# Interface mutations in a minibinder against bacterial peptide deformylase

Target, bacterial peptide deformylase: MAVRPIVIYGDPVLREVSEKVENFDKELKNLVSNMVDTLKEAQGLGLAAVQIGVTKRVFIVDLSAVDITEKLRIFVNPEILDTSDESEYEEGCLSFPGIYQKITRPGKVKIKAFDIDGNAFELDITGLAARAILHEYDHLDGELFIDHMSTMTKTMLKGRLKKLQTTS

Starting binder: MTEEEAARVIRRKLRRLKRMGIPNLFANRRGVRIMREVQEYLIENFPYELIRRLAIEEFGPGQFVDNLDDVRRRMEARARR

Modelled complex:
């Protein structure tokens, strides 16, 4: 179990499409353990494996922050089945320190995935939890939350984005 | 408790959240949890329509109020189980 360095914007790995997990084994368990430790240290709501440099289709979201009856959830090989109810909310990302922007995303998602033991599950989720899931899902396809910004907004943030790239 | 007394308590709690800023996703898990806990406290102790009206006054329609509605729905779902 170890806290891993979080990959910062500018590193080309963040644009890679992550690979499907083929084996639900010790290596997967170790990956997720490192992701959980890293997320807790950073006080984040969610994290994708690529954000610690591992291009596997795995992300985690701590749903307990948004609902006391929930827990941290692990999504292996996720598939989005449906989305609806677009809304606007200010997002940030652990790979973009100091950058926050209102992003329009679906506020409702139906997703299926596998847990760490290879058991399939489906979730029908709304609100901040849905947005968190979609945010982390995008990482698996090399899509970053700044891609939802207008060209004008990205131009306005250009200096700050360049600064991140020089420190990665 | 009178409606005016309730409104004063509700406004105080909402203004505390406003001073904290609306938590951003994914980099402020503690802030998201605090927002939820305050919203749940208000929903448990005061009429929802009063809370919602005052939340619109403090934050405007949209982001915060949408989340407040979601928290209420989750609490109602829990109570039915």
């Amino acid at each position: 179990m170890a806290v891993r360095p979080i990959v910062i914007y500018g590193d080309p790995v963040l644009r890679e499409v992550s690979e499907k997990v083929e084996n639900f084994d010790k290596e997967l368990k170790n990956l997720v353990s490192n992701m959980v430790d890293t997320l807790k240290e950073a006080q984040g709501l969610g994290l994708a494996a690529v954000q610690i440099g591992v291009t596997k289709r795995v992300f985690i979201v701590d749903l307990s922050a948004v609902d006391i009856t929930e827990k941290l959830r692990i999504f292996v090989n996720p598939e989005i089945l449906d989305t609806s109810d677009e809304s606007e909310y200010e997002e940030g990302c652990l790979s973009f320190p100091g950058i926050y922007q209102k992003i329009t995303r679906p506020g409702k998602v139906k997703i299926k995935a596998f847990d760490i033991d290879g058991n399939a599950f489906e979730l029908d989720i709304t609100g901040l939890a849905a947005r968190a899931i979609l945010h982390e899902y995008d990482h698996l396809d090399g899509e970053l939350f700044i891609d939802h910004m207008s060209t004008m907004t990205k131009t306005m943030l250009k200096g700050r984005l360049k600064k991140l790239q020089t420190t990665s | 408790m009178t409606e005016e007394e309730a409104a004063r308590v509700i406004r105080r709690k909402l203004r505390r959240l406003k001073r904290m800023g609306i938590p951003n996703l994914f980099a402020n898990r503690r802030g998201v949890r605090i927002m939820r806990e305050v919203q749940e406290y208000l929903i448990e102790n005061f009429p929802y329509e009063l809370i919602r009206r005052l939340a619109i006054e403090e934050f405007g329609p949209g982001q915060f109020v949408d989340n407040l509605d979601d928290v209420r729905r989750r609490m109602e779902a829990r109570a039915r189980r």

All structures and outcomes below are computed predictions, not measurements, and real binding may differ.

## The binder's loop and helices 2 and 4

Trial 1 gave the starting binder glycine in place of Ala27, valine in place of Arg30, phenylalanine in place of Gln63 and glutamate in place of Arg78. Ala27 and Arg30 had grazed target Gln43, Gln63 had met target Tyr89 and Glu90, and Arg78 had formed a salt bridge with target Asp67. Predicted binding was far lower, and the starting design remained the incumbent. The variant could not be placed reliably, so no mutation could be singled out.

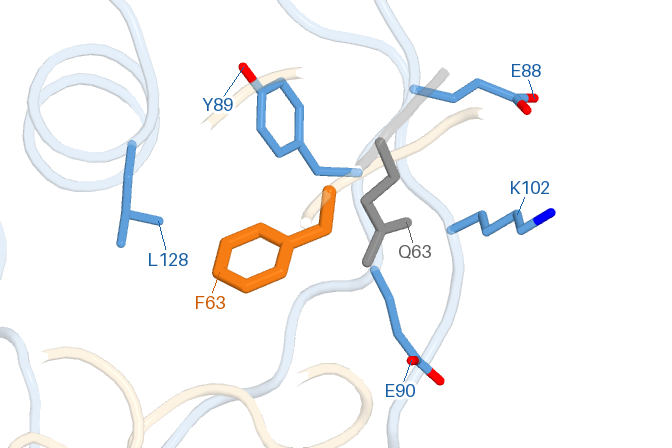
Phenylalanine (orange) in place of binder Gln63 (gray), with target Tyr89, Glu90 and nearby residues in blue. In every panel, a dashed line is a polar contact in that particular model; some don't hold up in repeat predictions, and the text doesn't count them.

Trial 2 put leucine, tyrosine and histidine in place of binder Ala27, Asn28 and Asn67. The first two had brushed target Gln43, while Asn67 had rested on target Leu128. Modelled recognition was much poorer. No dependable complex emerged to show why.

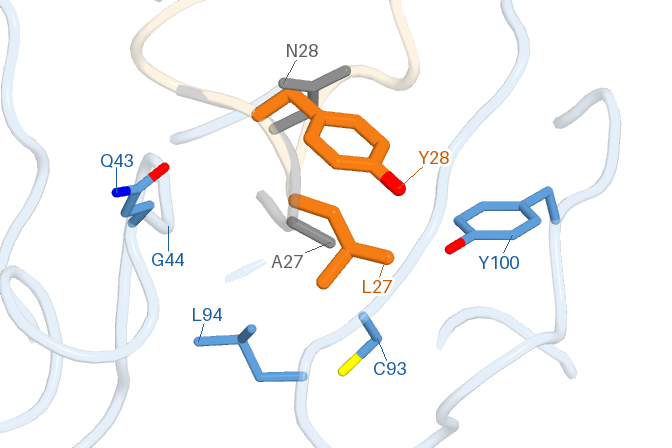
Leucine and tyrosine in place of binder Ala27 and Asn28, with target Gln43, Leu94 and Tyr100.

Trial 3 put glutamate, methionine and asparagine in place of binder Asn24, Leu25 and Gln63. Asn24 had skimmed target Glu90 and Tyr100, Leu25 had lacked a steady partner, and Gln63 had hydrogen-bonded to the Glu90 backbone. These mutations were expected to make binding much weaker. The geometry was uncertain, but repulsion between the new glutamate and target Glu90 may have contributed.

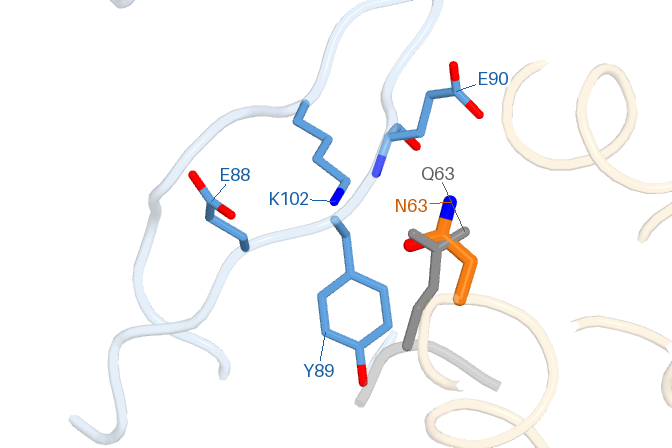
Asparagine in place of binder Gln63, with target Tyr89 and Glu90.

Trial 4 repeated asparagine in place of binder Gln63, with lysine in place of Leu25 and isoleucine in place of Arg74, which had engaged target Asp67 and Thr126. Computed binding was far lower. No clear pose resulted, although isoleucine could not have kept the salt bridge to target Asp67.

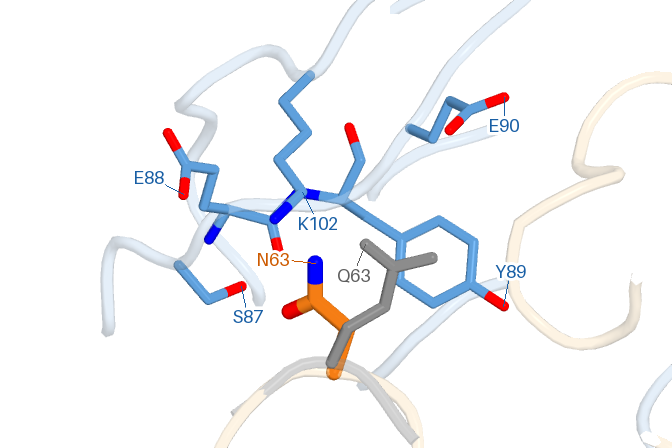
Asparagine in place of binder Gln63, overlaid on the incumbent's pose beside target Tyr89 and Glu90.

## Helix 2 and the target's Asp62 to Val66 segment

Trial 5 put asparagine, leucine and methionine in place of binder Arg29, Arg36 and Arg74. On the target, Arg29 had paired with Asp62, Arg74 with Asp67, and Arg36 had hydrogen-bonded to the Ser64 and Ala65 backbone. Predicted recognition was much poorer. The placement was unreliable, and removing positive charges from an acidic surface was one possible cause.

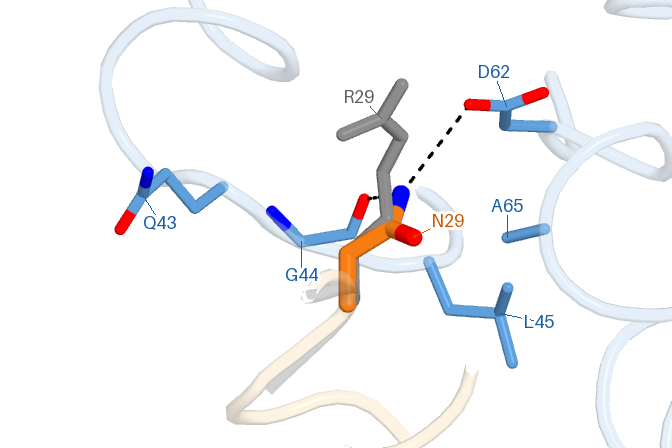
Asparagine in place of binder Arg29, with target Gln43, Gly44 and Asp62.

Trial 6 tested only phenylalanine in place of binder Arg36, which had also leaned on target Val66. Binding was expected to be about as strong as before, and the incumbent stayed. The ring lay against target Val66 and Leu128, suggesting that nonpolar contact offset the lost hydrogen bonds.

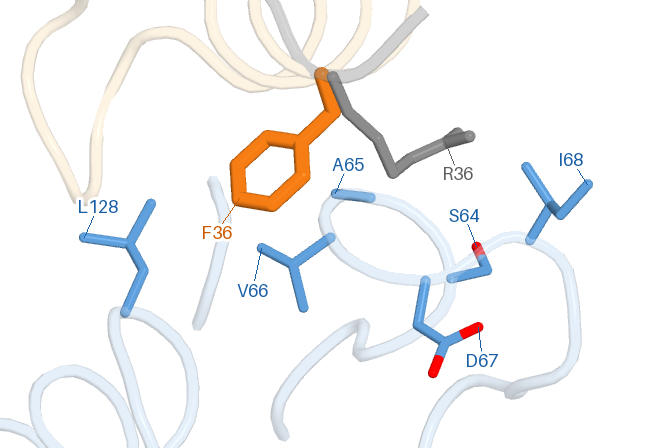
Phenylalanine in place of binder Arg36, with target Ser64, Ala65, Val66 and Leu128.

Trial 7 put isoleucine, methionine, lysine and tyrosine in place of binder Leu25, Arg30, Arg36 and Asn67. Only the last two had made substantial contact, with target Ser64 to Val66 and Leu128 respectively. Predicted binding was lower. Without a trustworthy pose, the decline went unexplained.

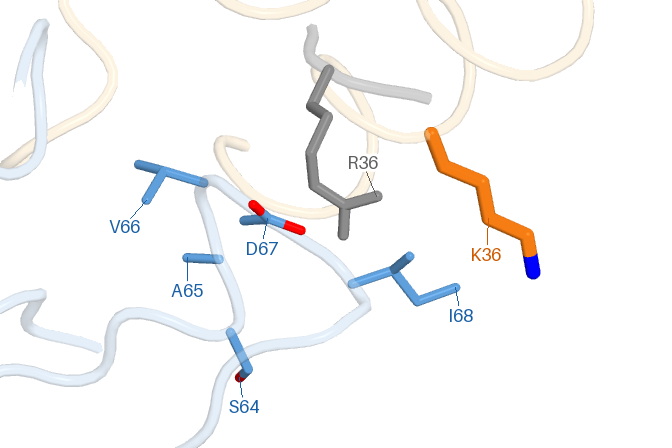
Lysine in place of binder Arg36, overlaid on the incumbent's pose beside target Ser64, Ala65 and Val66.

## The target's Tyr89 to Tyr100 region

Trial 8 put histidine, arginine, phenylalanine and aspartate in place of binder Asn24, Ala27, Arg36 and Asn67. The first two had made only glancing contacts, whereas Arg36 had held the target backbone and Asn67 had touched target Leu128. Modelled recognition was better, and this variant became the incumbent. Binder His24 lay against target Glu90 and Tyr100, while Arg27 reached target Cys93 and Leu94 and hydrogen-bonded to Tyr100. Binder Phe36 again covered target Val66 and Leu128, and binder Asp67 hydrogen-bonded to target Tyr89. The wider contact probably helped, though no single mutation could be credited.

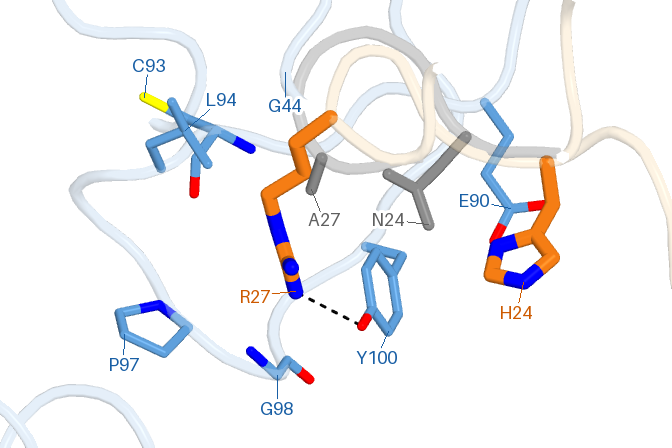
Arginine and histidine in place of binder Ala27 and Asn24, with target Glu90, Cys93, Leu94 and Tyr100.

Trial 9 put glycine in place of binder Leu25, which by then grazed target Leu45. There was reason to expect stronger binding, and the mutation was carried forward. The glycine backbone hydrogen-bonded to target Glu90, perhaps because losing the side chain let the loop settle closer.

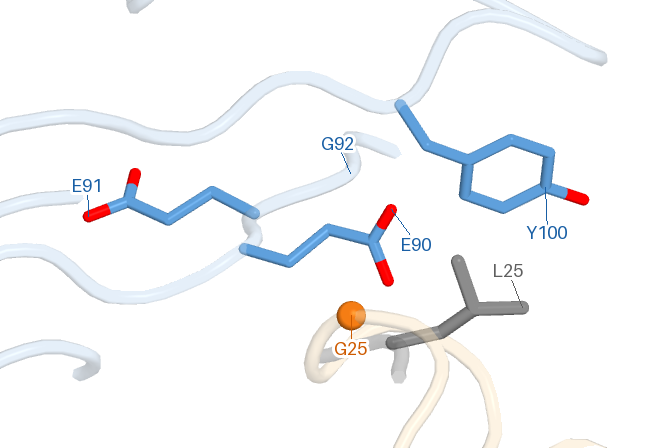
Glycine in place of binder Leu25, with target Glu90, Glu91 and Gly92.

Trial 10 put leucine, serine, asparagine and tryptophan in place of binder Phe26, Arg27, Arg29 and Asp67. Phe26 had nestled among target Leu45, Glu91, Leu128 and Ala132, and the others' target partners had included Tyr100, Asp62 and Tyr89 respectively. Computed binding was far lower. No credible complex was obtained, possibly because several patches were disturbed together.

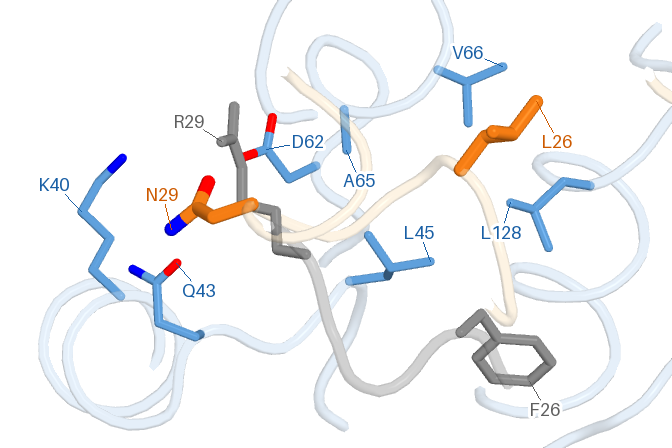
Asparagine and leucine in place of binder Arg29 and Phe26, overlaid on the incumbent's pose beside target Gln43, Leu45, Asp62 and Leu128.

## Helix 4 and target Thr126

Trial 11 put valine in place of binder Asp70, which had hydrogen-bonded to target Thr126. Predicted recognition was poorer. Valine only brushed target Thr126 and Gly127, and its side chain's inability to accept a hydrogen bond was the likely cause.

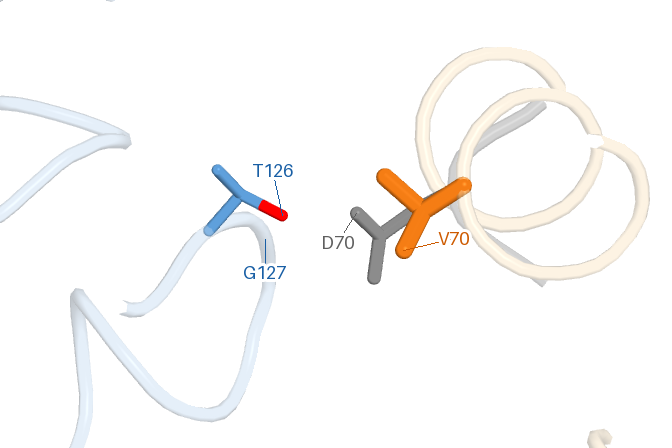
Valine in place of binder Asp70, with target Thr126 and Gly127.

## The loop and the start of helix 2

Trial 12 put threonine, histidine, threonine and isoleucine in place of binder Phe26, Asn28, Arg30 and Val32. Phe26 and Val32 had both contacted target Leu45 and Leu128, while the others had skimmed target Gln43. Binding was expected to be neither stronger nor weaker, so the incumbent stayed. Binder Thr26 found no steady partner, but His28 and Thr30 hydrogen-bonded to target Gln43, which may have compensated.

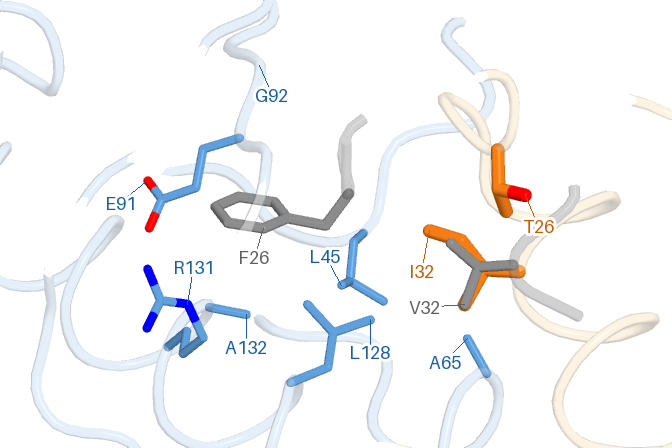
Isoleucine and threonine in place of binder Val32 and Phe26, with target Leu45, Ala65, Leu128 and Ala132.

Trial 13 isolated isoleucine in place of binder Val32, a neighbor of target Leu45, Ala65 and Leu128. Predicted binding held steady, and the mutation was not kept. Isoleucine retained the Ala65 and Leu128 contacts, so its extra carbon apparently added little.

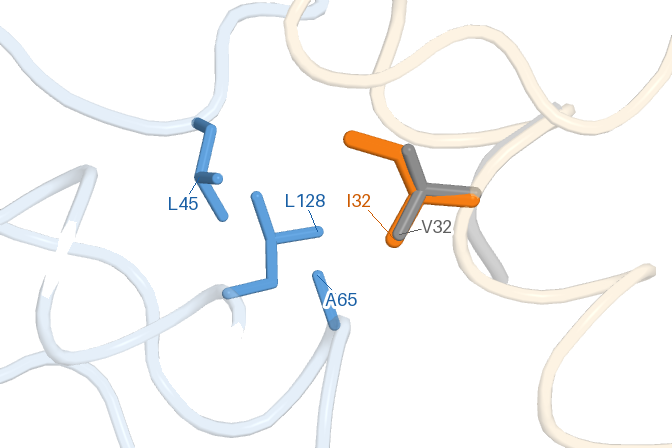
Isoleucine in place of binder Val32, with target Leu45, Ala65 and Leu128.

Trial 14 combined isoleucine in place of binder Val32 with valine in place of Arg29 and lysine in place of Gly31. Arg29 had contacted target Gln43, Leu45, Asp62, Ser64 and Ala65, while Gly31 had no steady partner. Modelled recognition was better, making this the incumbent. Binder Val29 lost the salt bridge to target Asp62 but kept the backbone hydrogen bond to Gln43. Binder Ile32 touched target Ala65, and Lys31 made no lasting contact. New backbone-to-backbone bonds joined binder Gly25 to target Gly92 and binder Phe26 to target Leu45. A better-seated loop may explain the gain, and replacing glycine may have steadied the helix, but the contributions were not separated.

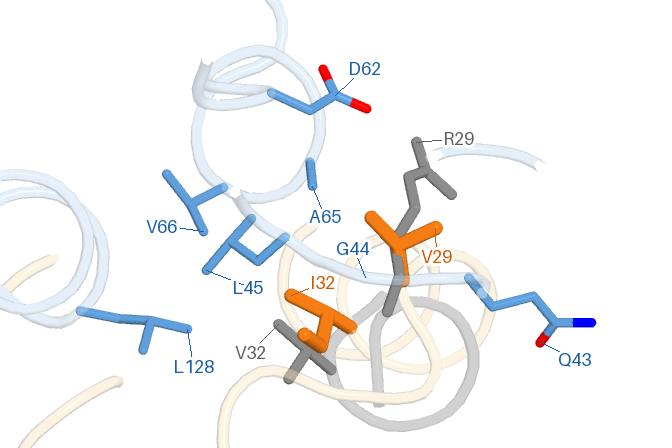
Valine and isoleucine in place of binder Arg29 and Val32, with target Gln43, Leu45, Asp62 and Ala65.

Trial 15 put lysine in place of binder Gly25, the backbone partner of target Gly92. There was reason to expect weaker binding, and the incumbent stayed. Lysine rested on target Tyr100, but the Gly92 bond disappeared, as did binder His24's hold on target Glu90. A side chain here probably shifted the loop.

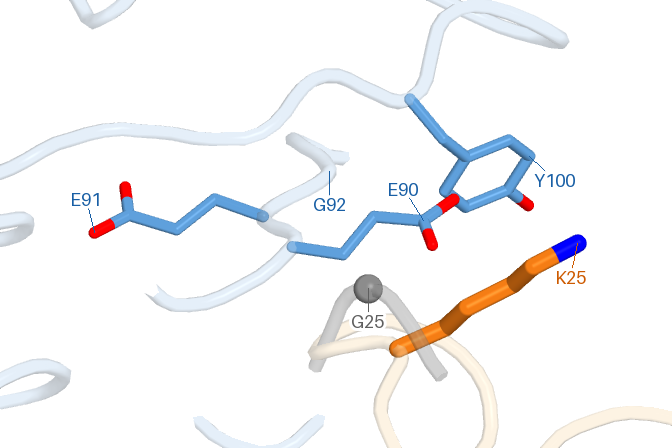
Lysine in place of binder Gly25, with target Glu90, Gly92 and Tyr100.

## The whole interface

The best design came from trial 14 and was predicted to bind far better than the start. Its accumulated mutations were His24, Gly25, Arg27, Val29, Lys31, Ile32, Phe36 and Asp67.

Final binder: MTEEEAARVIRRKLRRLKRMGIPHGFRNVRKIRIMFEVQEYLIENFPYELIRRLAIEEFGPGQFVDDLDDVRRRMEARARR

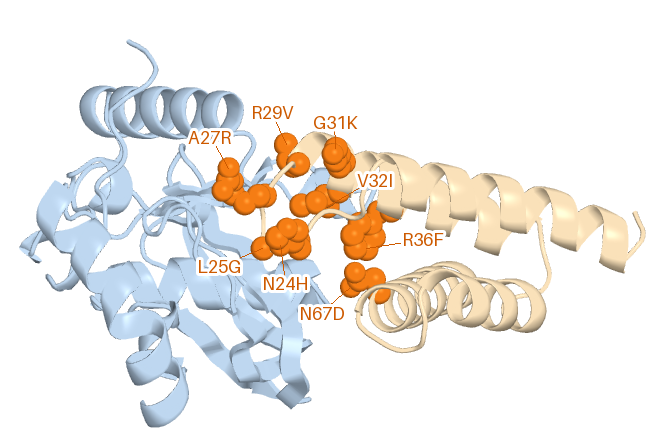
The final complex, with the target in pale blue, the binder in pale orange and the changed side chains as orange spheres.

The predictions favored a binder loop whose backbone paired with target Gln43, Leu45 and Gly92. Glycine suited binder position 25, with histidine at 24 against target Glu90 and arginine at 27 reaching target Leu94 and Tyr100. Binder Phe26 occupied a largely nonpolar site around target Leu45 and Leu128, although threonine was tolerated alongside other mutations. In helix 2, nonpolar side chains at 29, 32 and 36 were compatible with the best outcome, while binder Arg33 paired with target Asp62.

On helix 4, the predictions favored polar partners: binder Gln63 and Asp67 at target Tyr89, binder Asp70 at target Thr126, and binder Arg74 and Arg78 at target Asp67. They argued against bulky side chains at binder position 25 and against losing the hydrogen bond at 70. Replacing binder Gln63, Arg74 or Arg78 also looked unfavorable, but was only tested in combination with other mutations.